# Substitutions in a minibinder for ribosome-binding factor A

Ribosome-binding factor A is a bacterial protein that helps the small ribosomal subunit mature. The site in question combines a long helix near its C-terminus with neighboring strands, loops and the end of an earlier helix.

Target sequence: MAKHRSNRLAETLKQEISQLIREELKDPRIGFVTVTSVEVADDLGNAKVYVSVLGDSQQAKDSLDALKRAAGFVRSEIGKRVRLRHAPEIVFKYDTSIEHGAHIAQLLRGVKQEEEKDEGESHDQ

The binder is a helical miniprotein of 76 residues.

Starting sequence: SDEELRRLGREVGEAIIEEYPKPLVRAWAPMLGEPKFRRARYRFKQVVKSYGISDRAADILTDAIAEYIIEKLKNQ

The predicted pose of the binder on its target:
């Protein structure tokens, strides 16, 4: 009953918020962000938007801070696009269920090392 | 060298495919490869640069990663 309406709204919000992040949020501090899930409260007053952020913990923090600053804009746009009388309050959260990226970080550090090799090293006297 | 950067980009692309959920990687591929998603590609490049990688190397690496992922998903 209430769970079915909140689940359907969650599916719609996932699509619409993903599009807003890709197309409308221009803050340069937003990193490579993907909406992984949305949870809407049974009373439809609150939505938790879980995001994955590629990169280290600082990248995740910077992206979440920028998304939090945009939460009012996102709520307003959702109200218009989904034609809601009372758009839910939007809360962005980092999705901790996705395990990543120690191997990727190791590979990227290897790219930095390869780049330093090509440039040569400083010689201090 | 540029060729070594491209090789490393392919290794990073393979790690992404192996370590992230398939639906997520499938969502990322067009974001990295299609011109209309240049903001997403820019955001990805900034992640790469956060490891101290130069702008030029990050471009080469990002292109190689995108090409690898897109091609790999085509063959699935």
């Amino acid at each position: 009953m209430a769970k079915h309406r909140s689940n359907r709204l969650a599916e719609t919000l996932k699509q619409e918020i993903s599009q807003l992040i890709r197309e409308e949020l221009k803050d340069p501090r937003i990193g490579f962000v993907t909406v992984t899930s949305v949870e809407v409260a049974d009373d439809l007053g609150n939505a938790k938007v879980y995001v994955s952020v590629l990169g280290d913990s600082q990248q995740a923090k910077d992206s979440l801070d920028a998304l939090k600053r945009a939460a009012g804009f996102v709520r307003s746009e959702i109200g218009k696009r989904v034609r809601l009388r009372h758009a839910p309050e939007i809360v962005f959260k980092y999705d901790t269920s996705i395990e990543h990226g120690a191997h990727i970080a190791q590979l990227l550090r290897g790219v930095k090392q390869e780049e330093e090799k090509d440039e040569g090293e400083s010689h201090d006297q | 060298s540029d060729e070594e950067l491209r090789r490393l980009g392919r290794e990073v692309g393979e790690a992404i495919i192996e370590e992230y959920p398939k639906p997520l990687v499938r969502a990322w591929a067009p974001m990295l490869g299609e011109p209309k998603f240049r903001r997403a590609r820019y955001r990805f490049k900034q992640v790469v640069k956060s490891y101290g990688i130069s702008d030029r190397a990050a471009d080469i690496l990002t292109d190689a990663i995108a090409e690898y992922i897109i091609e790999k998903l085509k063959n699935q």

Every gain, loss or lack of change described here, like every structure, is computed rather than measured. Each step modifies the running best and is compared with it, and substitutions carry forward only when they come out ahead. Residues belong to the binder unless marked as the target's.

## Step 1: Y51F and L61F

Y51F with L61F comes out behind in the prediction. Position 51, in helix 3, loses its hydroxyl, keeps target A105 and L108, and adds target R109. In helix 4, F61 keeps target V111 and reaches target L108, which I53 stops touching. Crowding is possible, but neither substitution can be singled out.

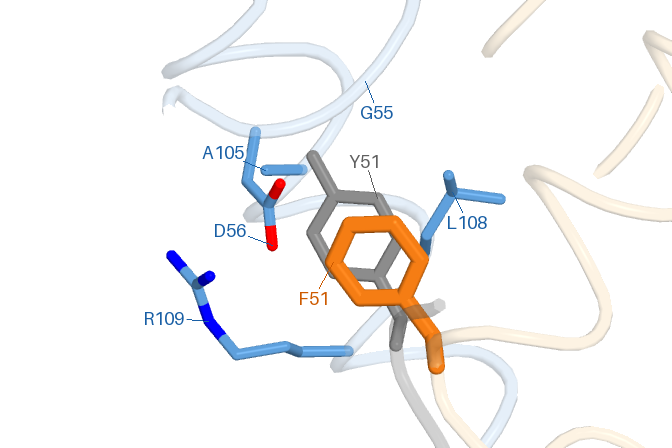
Y51F near target A105, L108 and R109, with the old side chain gray, the new one orange and target residues blue. Each close-up shows one of several predicted models, with close polar atoms joined by dashes; the text goes by what most predictions agree on, which may be fewer bonds.

## Step 2: R43M

R43M is expected to make little difference. From helix 3, arginine hydrogen-bonds to the backbone of target I21 and L25 and lies against target I30 and G31. Methionine cannot make those bonds and instead meets target K26 and P28, which may compensate.

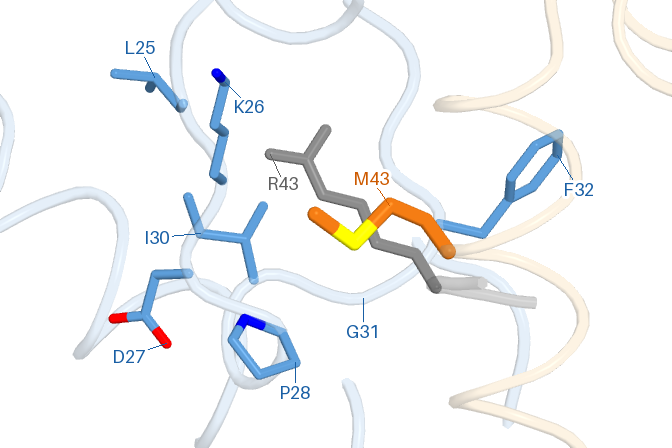
R43M beside the target stretch from L25 to F32.

## Step 3: V12I and I16F

Together, V12I and I16F come out ahead in the prediction and enter the running best. Both enlarge hydrophobic side chains on helix 1. Position 12 extends its reach from target L107 to include L108, while position 16 keeps target I104 and takes over target L54 from Y20. Fuller coverage of this nonpolar surface probably helps, though the credit cannot be divided.

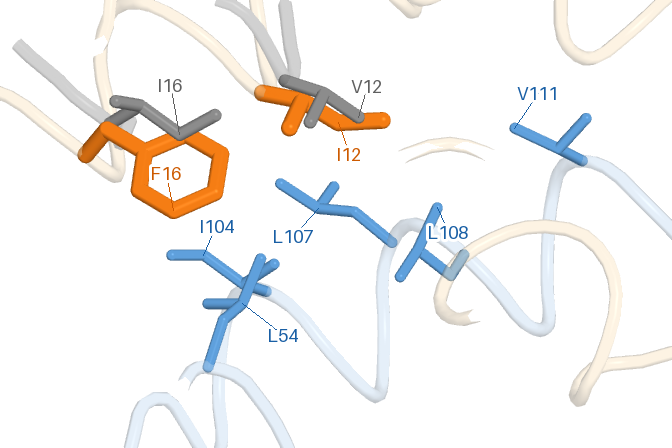
V12I and I16F among target L54, I104, L107 and L108.

## Step 4: W28L and V47I

W28L with V47I is expected to hurt badly. In helix 2, leucine still touches target F32 but loses tryptophan's contact and hydrogen bond with target T34. I47, in helix 3, keeps target L54 and adds target F32. Y20 and P21 also leave target I98, suggesting a disturbance beyond the substituted positions.

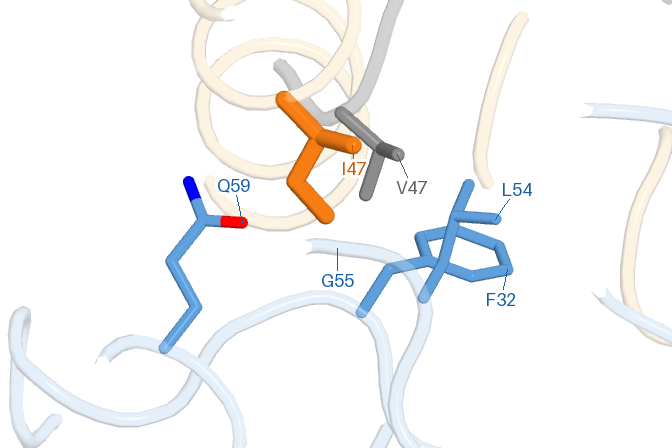
V47I near target F32, L54, G55 and Q59.

## Step 5: Y51F and L61E

Pairing Y51F with L61E leaves the prediction about level. Position 51 stays against target A105, L108 and R109, and position 61 still touches target V111 despite its new charge. The tyrosine hydroxyl looks dispensable, which casts suspicion on L61F in step 1, although the running best has since changed.

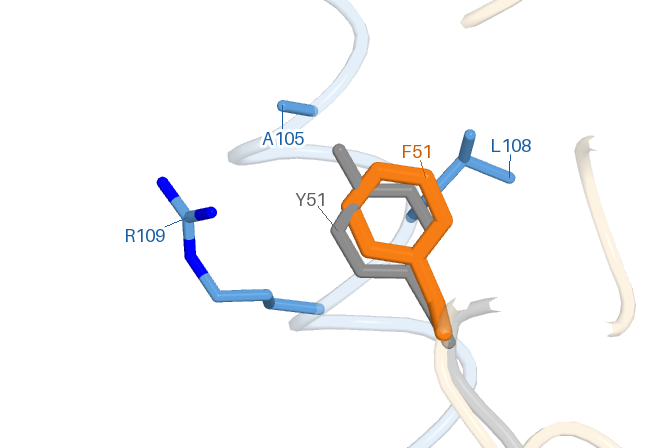
Y51F beside target A105, L108 and R109.

## Step 6: F44Y

The prediction puts F44Y behind. Either ring on helix 3 rests against target F32 and L54, so the contacts alone do not explain the loss. One possibility is the cost of taking a hydroxyl out of water and placing it among nonpolar groups.

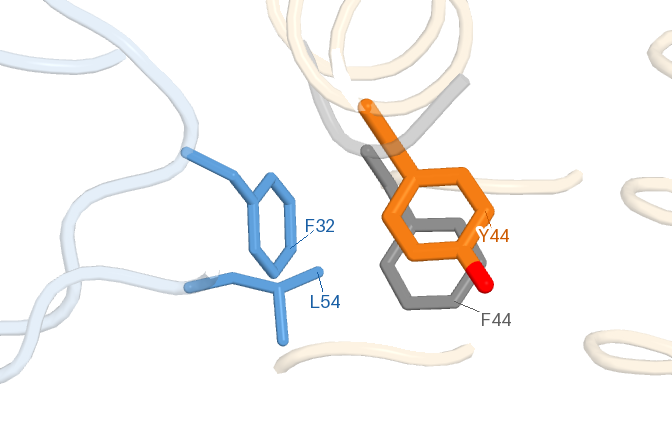
F44Y with target F32 and L54.

## Step 7: M31D and F44V

M31D with F44V falls far behind in the prediction. Beforehand, M31 in helix 2 touches target R22 and F32, and F44 touches target F32 and L54. Afterward, the binder cannot be placed reliably. Adding charge while removing hydrophobic bulk around target F32 is a plausible cause.

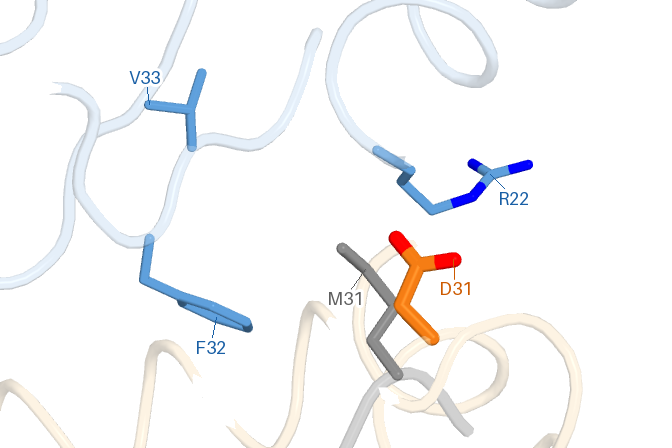
M31D near target R22, F32 and V33, with the variant overlaid on the earlier design's pose.

## Step 8: W28L and I53V

Combining W28L and I53V is expected to hurt. L28 again keeps target F32 and loses target T34, and Y20 again leaves target I98. In the loop after helix 3, I53 spans target L108, V111 and K112, whereas the shorter valine reaches only target V111. Either loss of coverage could matter.

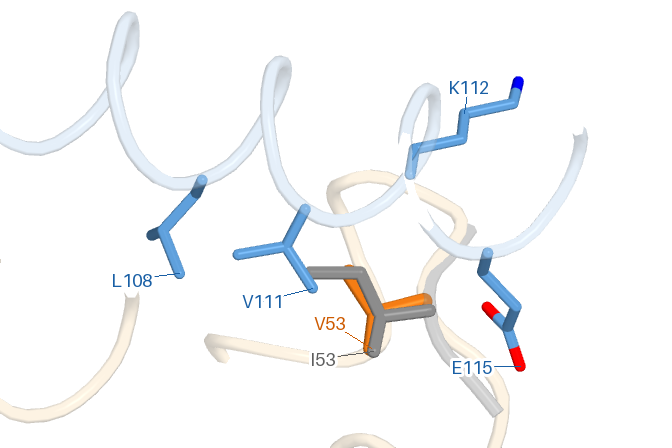
I53V near target L108, V111, K112 and E115.

## Step 9: R43W and S50H

With R43W and S50H, the design comes out far behind in the prediction. R43 had bonded to the backbone of target I21, L25 and I30, and S50, also in helix 3, to target Q59. The bulkier rings may not fit, but the variant's placement is too uncertain to assign new contacts.

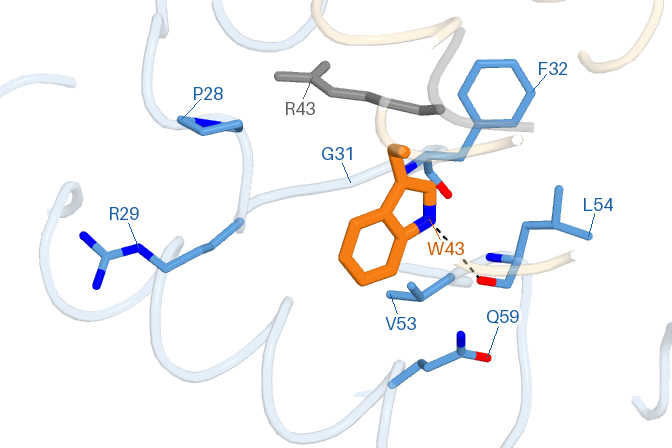
R43W with target P28, R29, G31 and F32.

## Step 10: V47Q

V47Q is expected to hurt. Glutamine retains valine's contact with target L54, hydrogen-bonds to that residue's backbone and reaches target G31 and F32. Meanwhile, W28 loses its bond to target T34, and Y20 and P21 lose target I98. The local gain seems to cost fit elsewhere.

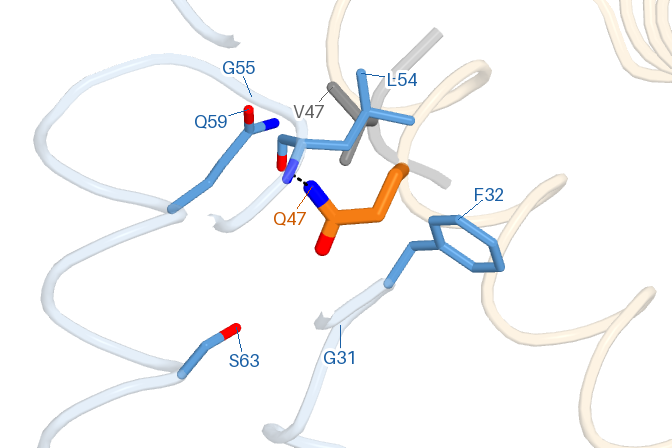
V47Q near target G31, F32, L54 and Q59.

## Step 11: R43K

R43K comes out behind in the prediction. Lysine keeps the charge and the backbone bond to target I30, but not those to target I21 and L25. F37 and R39 also disengage from target R22. Since methionine was tolerated without arginine's bonds, this wider loosening may matter more than the missing bonds themselves.

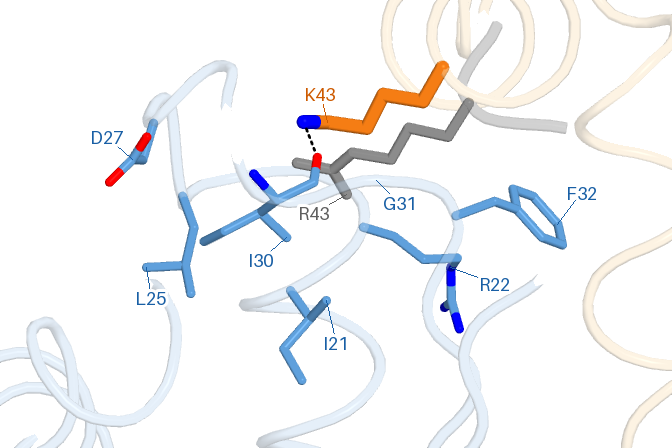
R43K among target I21, R22, L25, I30 and G31.

## Step 12: M31F

The predicted effect of M31F is roughly neutral. Methionine touches target R22 and F32, while phenylalanine keeps only the former. W28 loses its hold on target T34, hydrogen bond included, as E19 gains target H100. Evidently that bond can sometimes go without a net penalty.

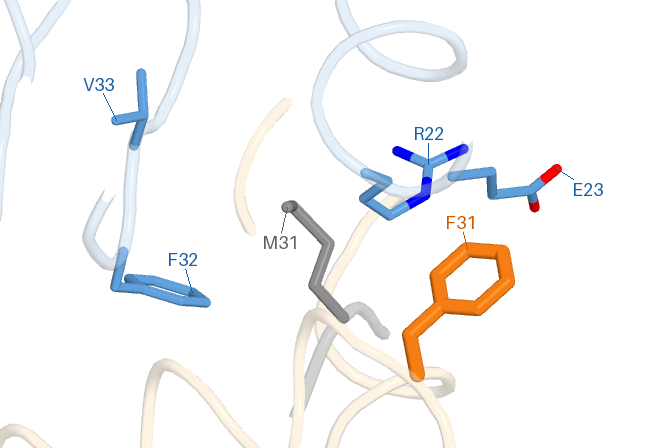
M31F beside target R22, E23, F32 and V33.

## Step 13: E19I

E19I is expected neither to help nor to hurt appreciably. Glutamate on helix 1 lies against target H103, whereas isoleucine meets target H100 and I104, and P21 loses target I98. This looks like an even trade.

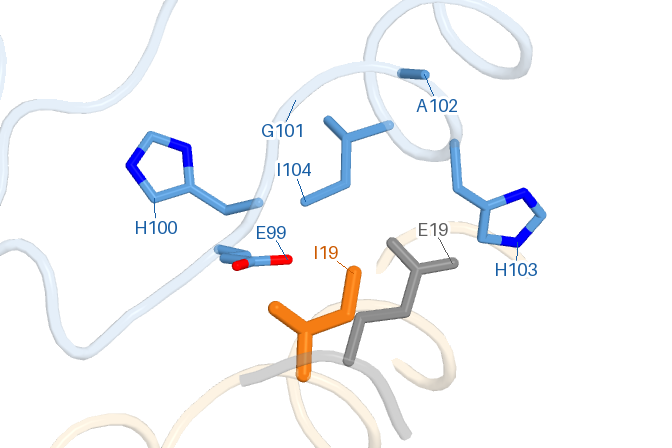
E19I near target H100, H103 and I104.

## Step 14: A40M

A40M is expected to help, and it joins the running best. Alanine in helix 3 only grazes target F32, while methionine settles against target R22 and F32. Its long, flexible side chain probably fills space left empty before. Here the gain belongs to a single substitution.

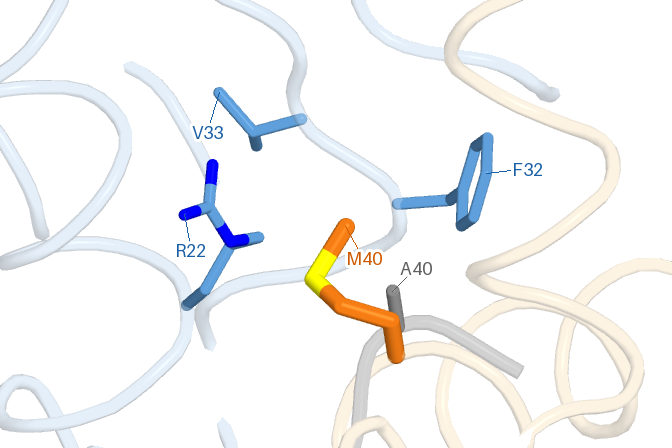
A40M beside target R22, F32 and V33.

## Step 15: E11K and S50K

E11K with S50K comes out about even in the prediction. Position 11, in helix 1, largely withdraws from target L107, while position 50 goes from marginal to fuller contact with target Q59. The effects may cancel, or both may be small.

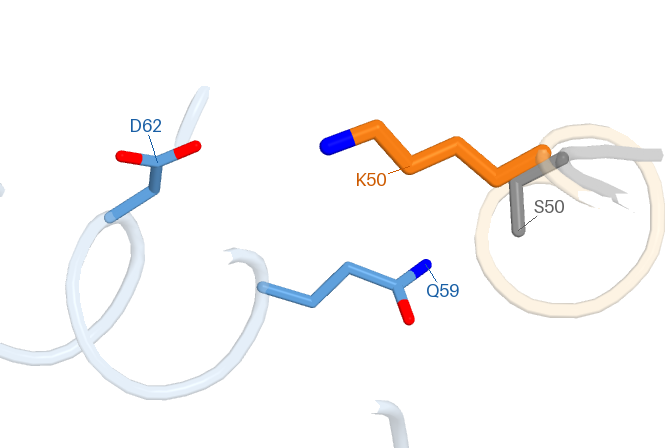
S50K near target Q59 and D62.

## Step 16: L8F and E18K

The prediction puts L8F with E18K ahead, and both helix 1 substitutions carry forward. F8 keeps leucine's contacts with target V111 and E114 and adds target G110, where the lack of a side chain may leave room for a ring. Position 18 has no consistent target contact before or after. That makes F8 the likelier contributor, but a charge effect from K18 cannot be excluded.

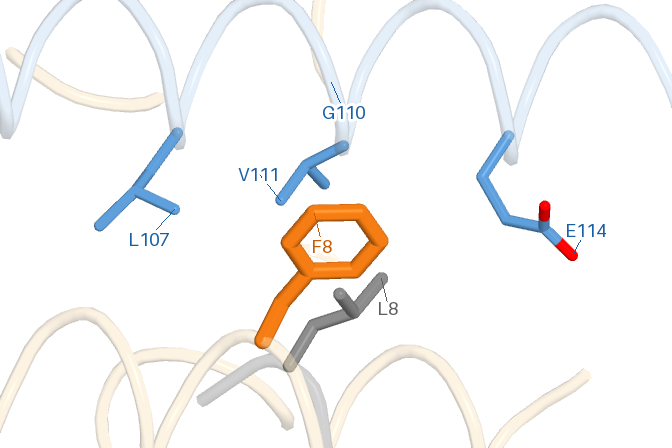
L8F alongside target L107, G110, V111 and E114.

## Step 17: W28Y

W28Y is expected to hurt greatly. Tyrosine touches target F32 and T34 but lacks tryptophan's hydrogen bond to the latter, and Y20 loses target I98. Because step 12 tolerated losing that bond, the indole's size and shape probably matter too.

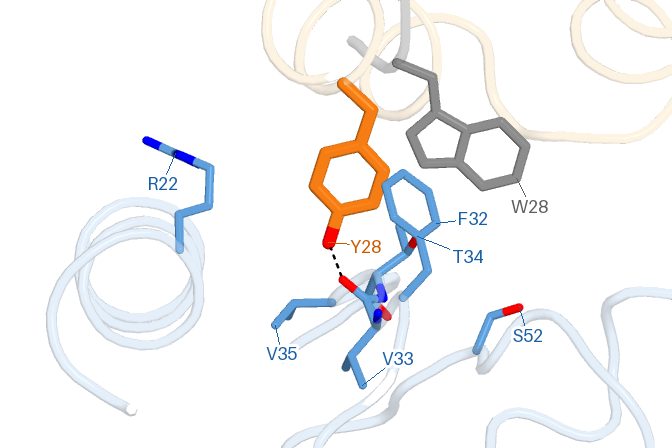
W28Y near target F32, V33, T34 and S52.

## Step 18: M31A

M31A lands far behind in the prediction. Methionine now only brushes target R22 and F32, and alanine makes no lasting contact. So small a change does not explain the drop. Since phenylalanine was tolerated, bulk here may support neighboring binder side chains.

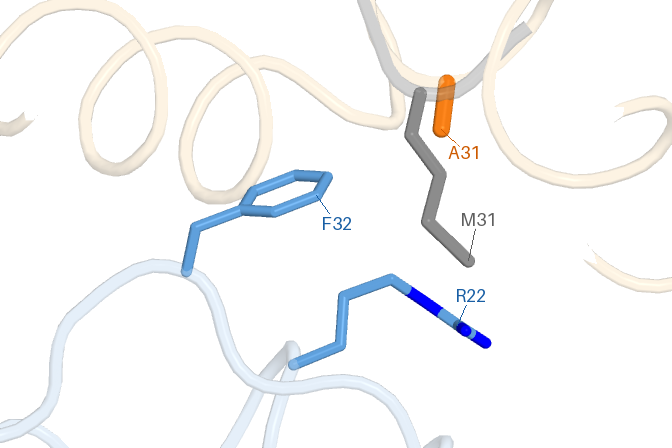
M31A with target R22 and F32.

## Step 19: F8I and W28V

F8I and W28V together are expected to hurt severely. I8 retains target V111 but gives up target G110 and E114. V28 keeps target F32 without the bond to target T34. Both replace broad rings with smaller branched groups, and their shares of the loss cannot be separated.

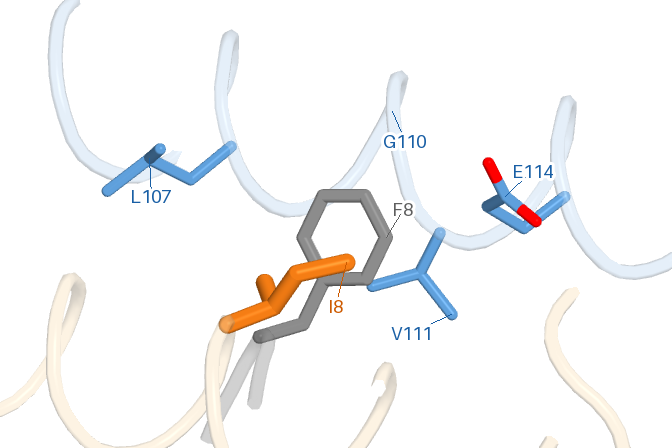
F8I alongside target L107, G110, V111 and E114.

## The resulting design

The overall best carries L8F, V12I, I16F, E18K and A40M. It comes out far ahead of the start in the prediction, with a confidently modelled interface.

Final sequence: SDEELRRFGREIGEAFIKEYPKPLVRAWAPMLGEPKFRRMRYRFKQVVKSYGISDRAADILTDAIAEYIIEKLKNQ

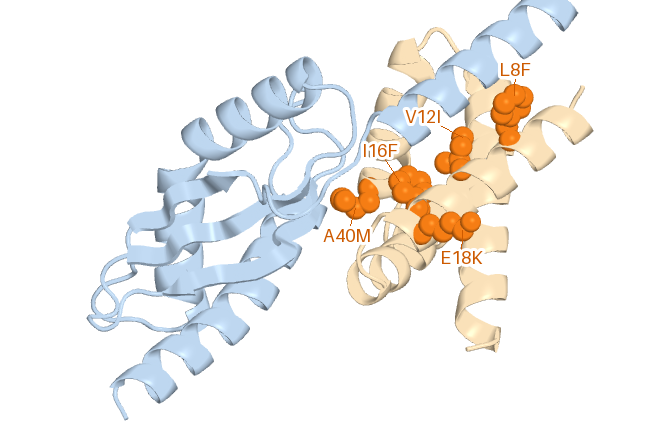
The whole final complex, with the target pale blue, the binder pale orange and side chains that differ from the start as orange spheres.

## What this target wants from a binder

The predictions favor generous hydrophobic coverage of two adjoining surfaces. Along the target helix from I104 to E114, that means rings at binder positions 8 and 16 and isoleucine at 12, each introduced as part of a pair. Y51 and I53 extend the coverage around target L108.

Around target R22, F32, T34 and L54, they favor tryptophan at 28, methionine at 40, phenylalanine at 44 and compact, nonpolar valine at 47. Position 31 appears to need hydrophobic bulk despite little direct contact. At 43, arginine bonds to the target backbone and is preferred to lysine, although methionine was tolerated in the starting design. Positions 11, 19 and 50 each accept at least one different side chain.

The predictions argue against shrinking W28 or M31 and against adding polar groups at 44 or 47. Every variant lacking W28 falls behind, though only W28Y isolates that position. A new hydrogen bond or a preserved charge is not enough to make a substitution favorable, so each should be weighed against the contacts it displaces elsewhere.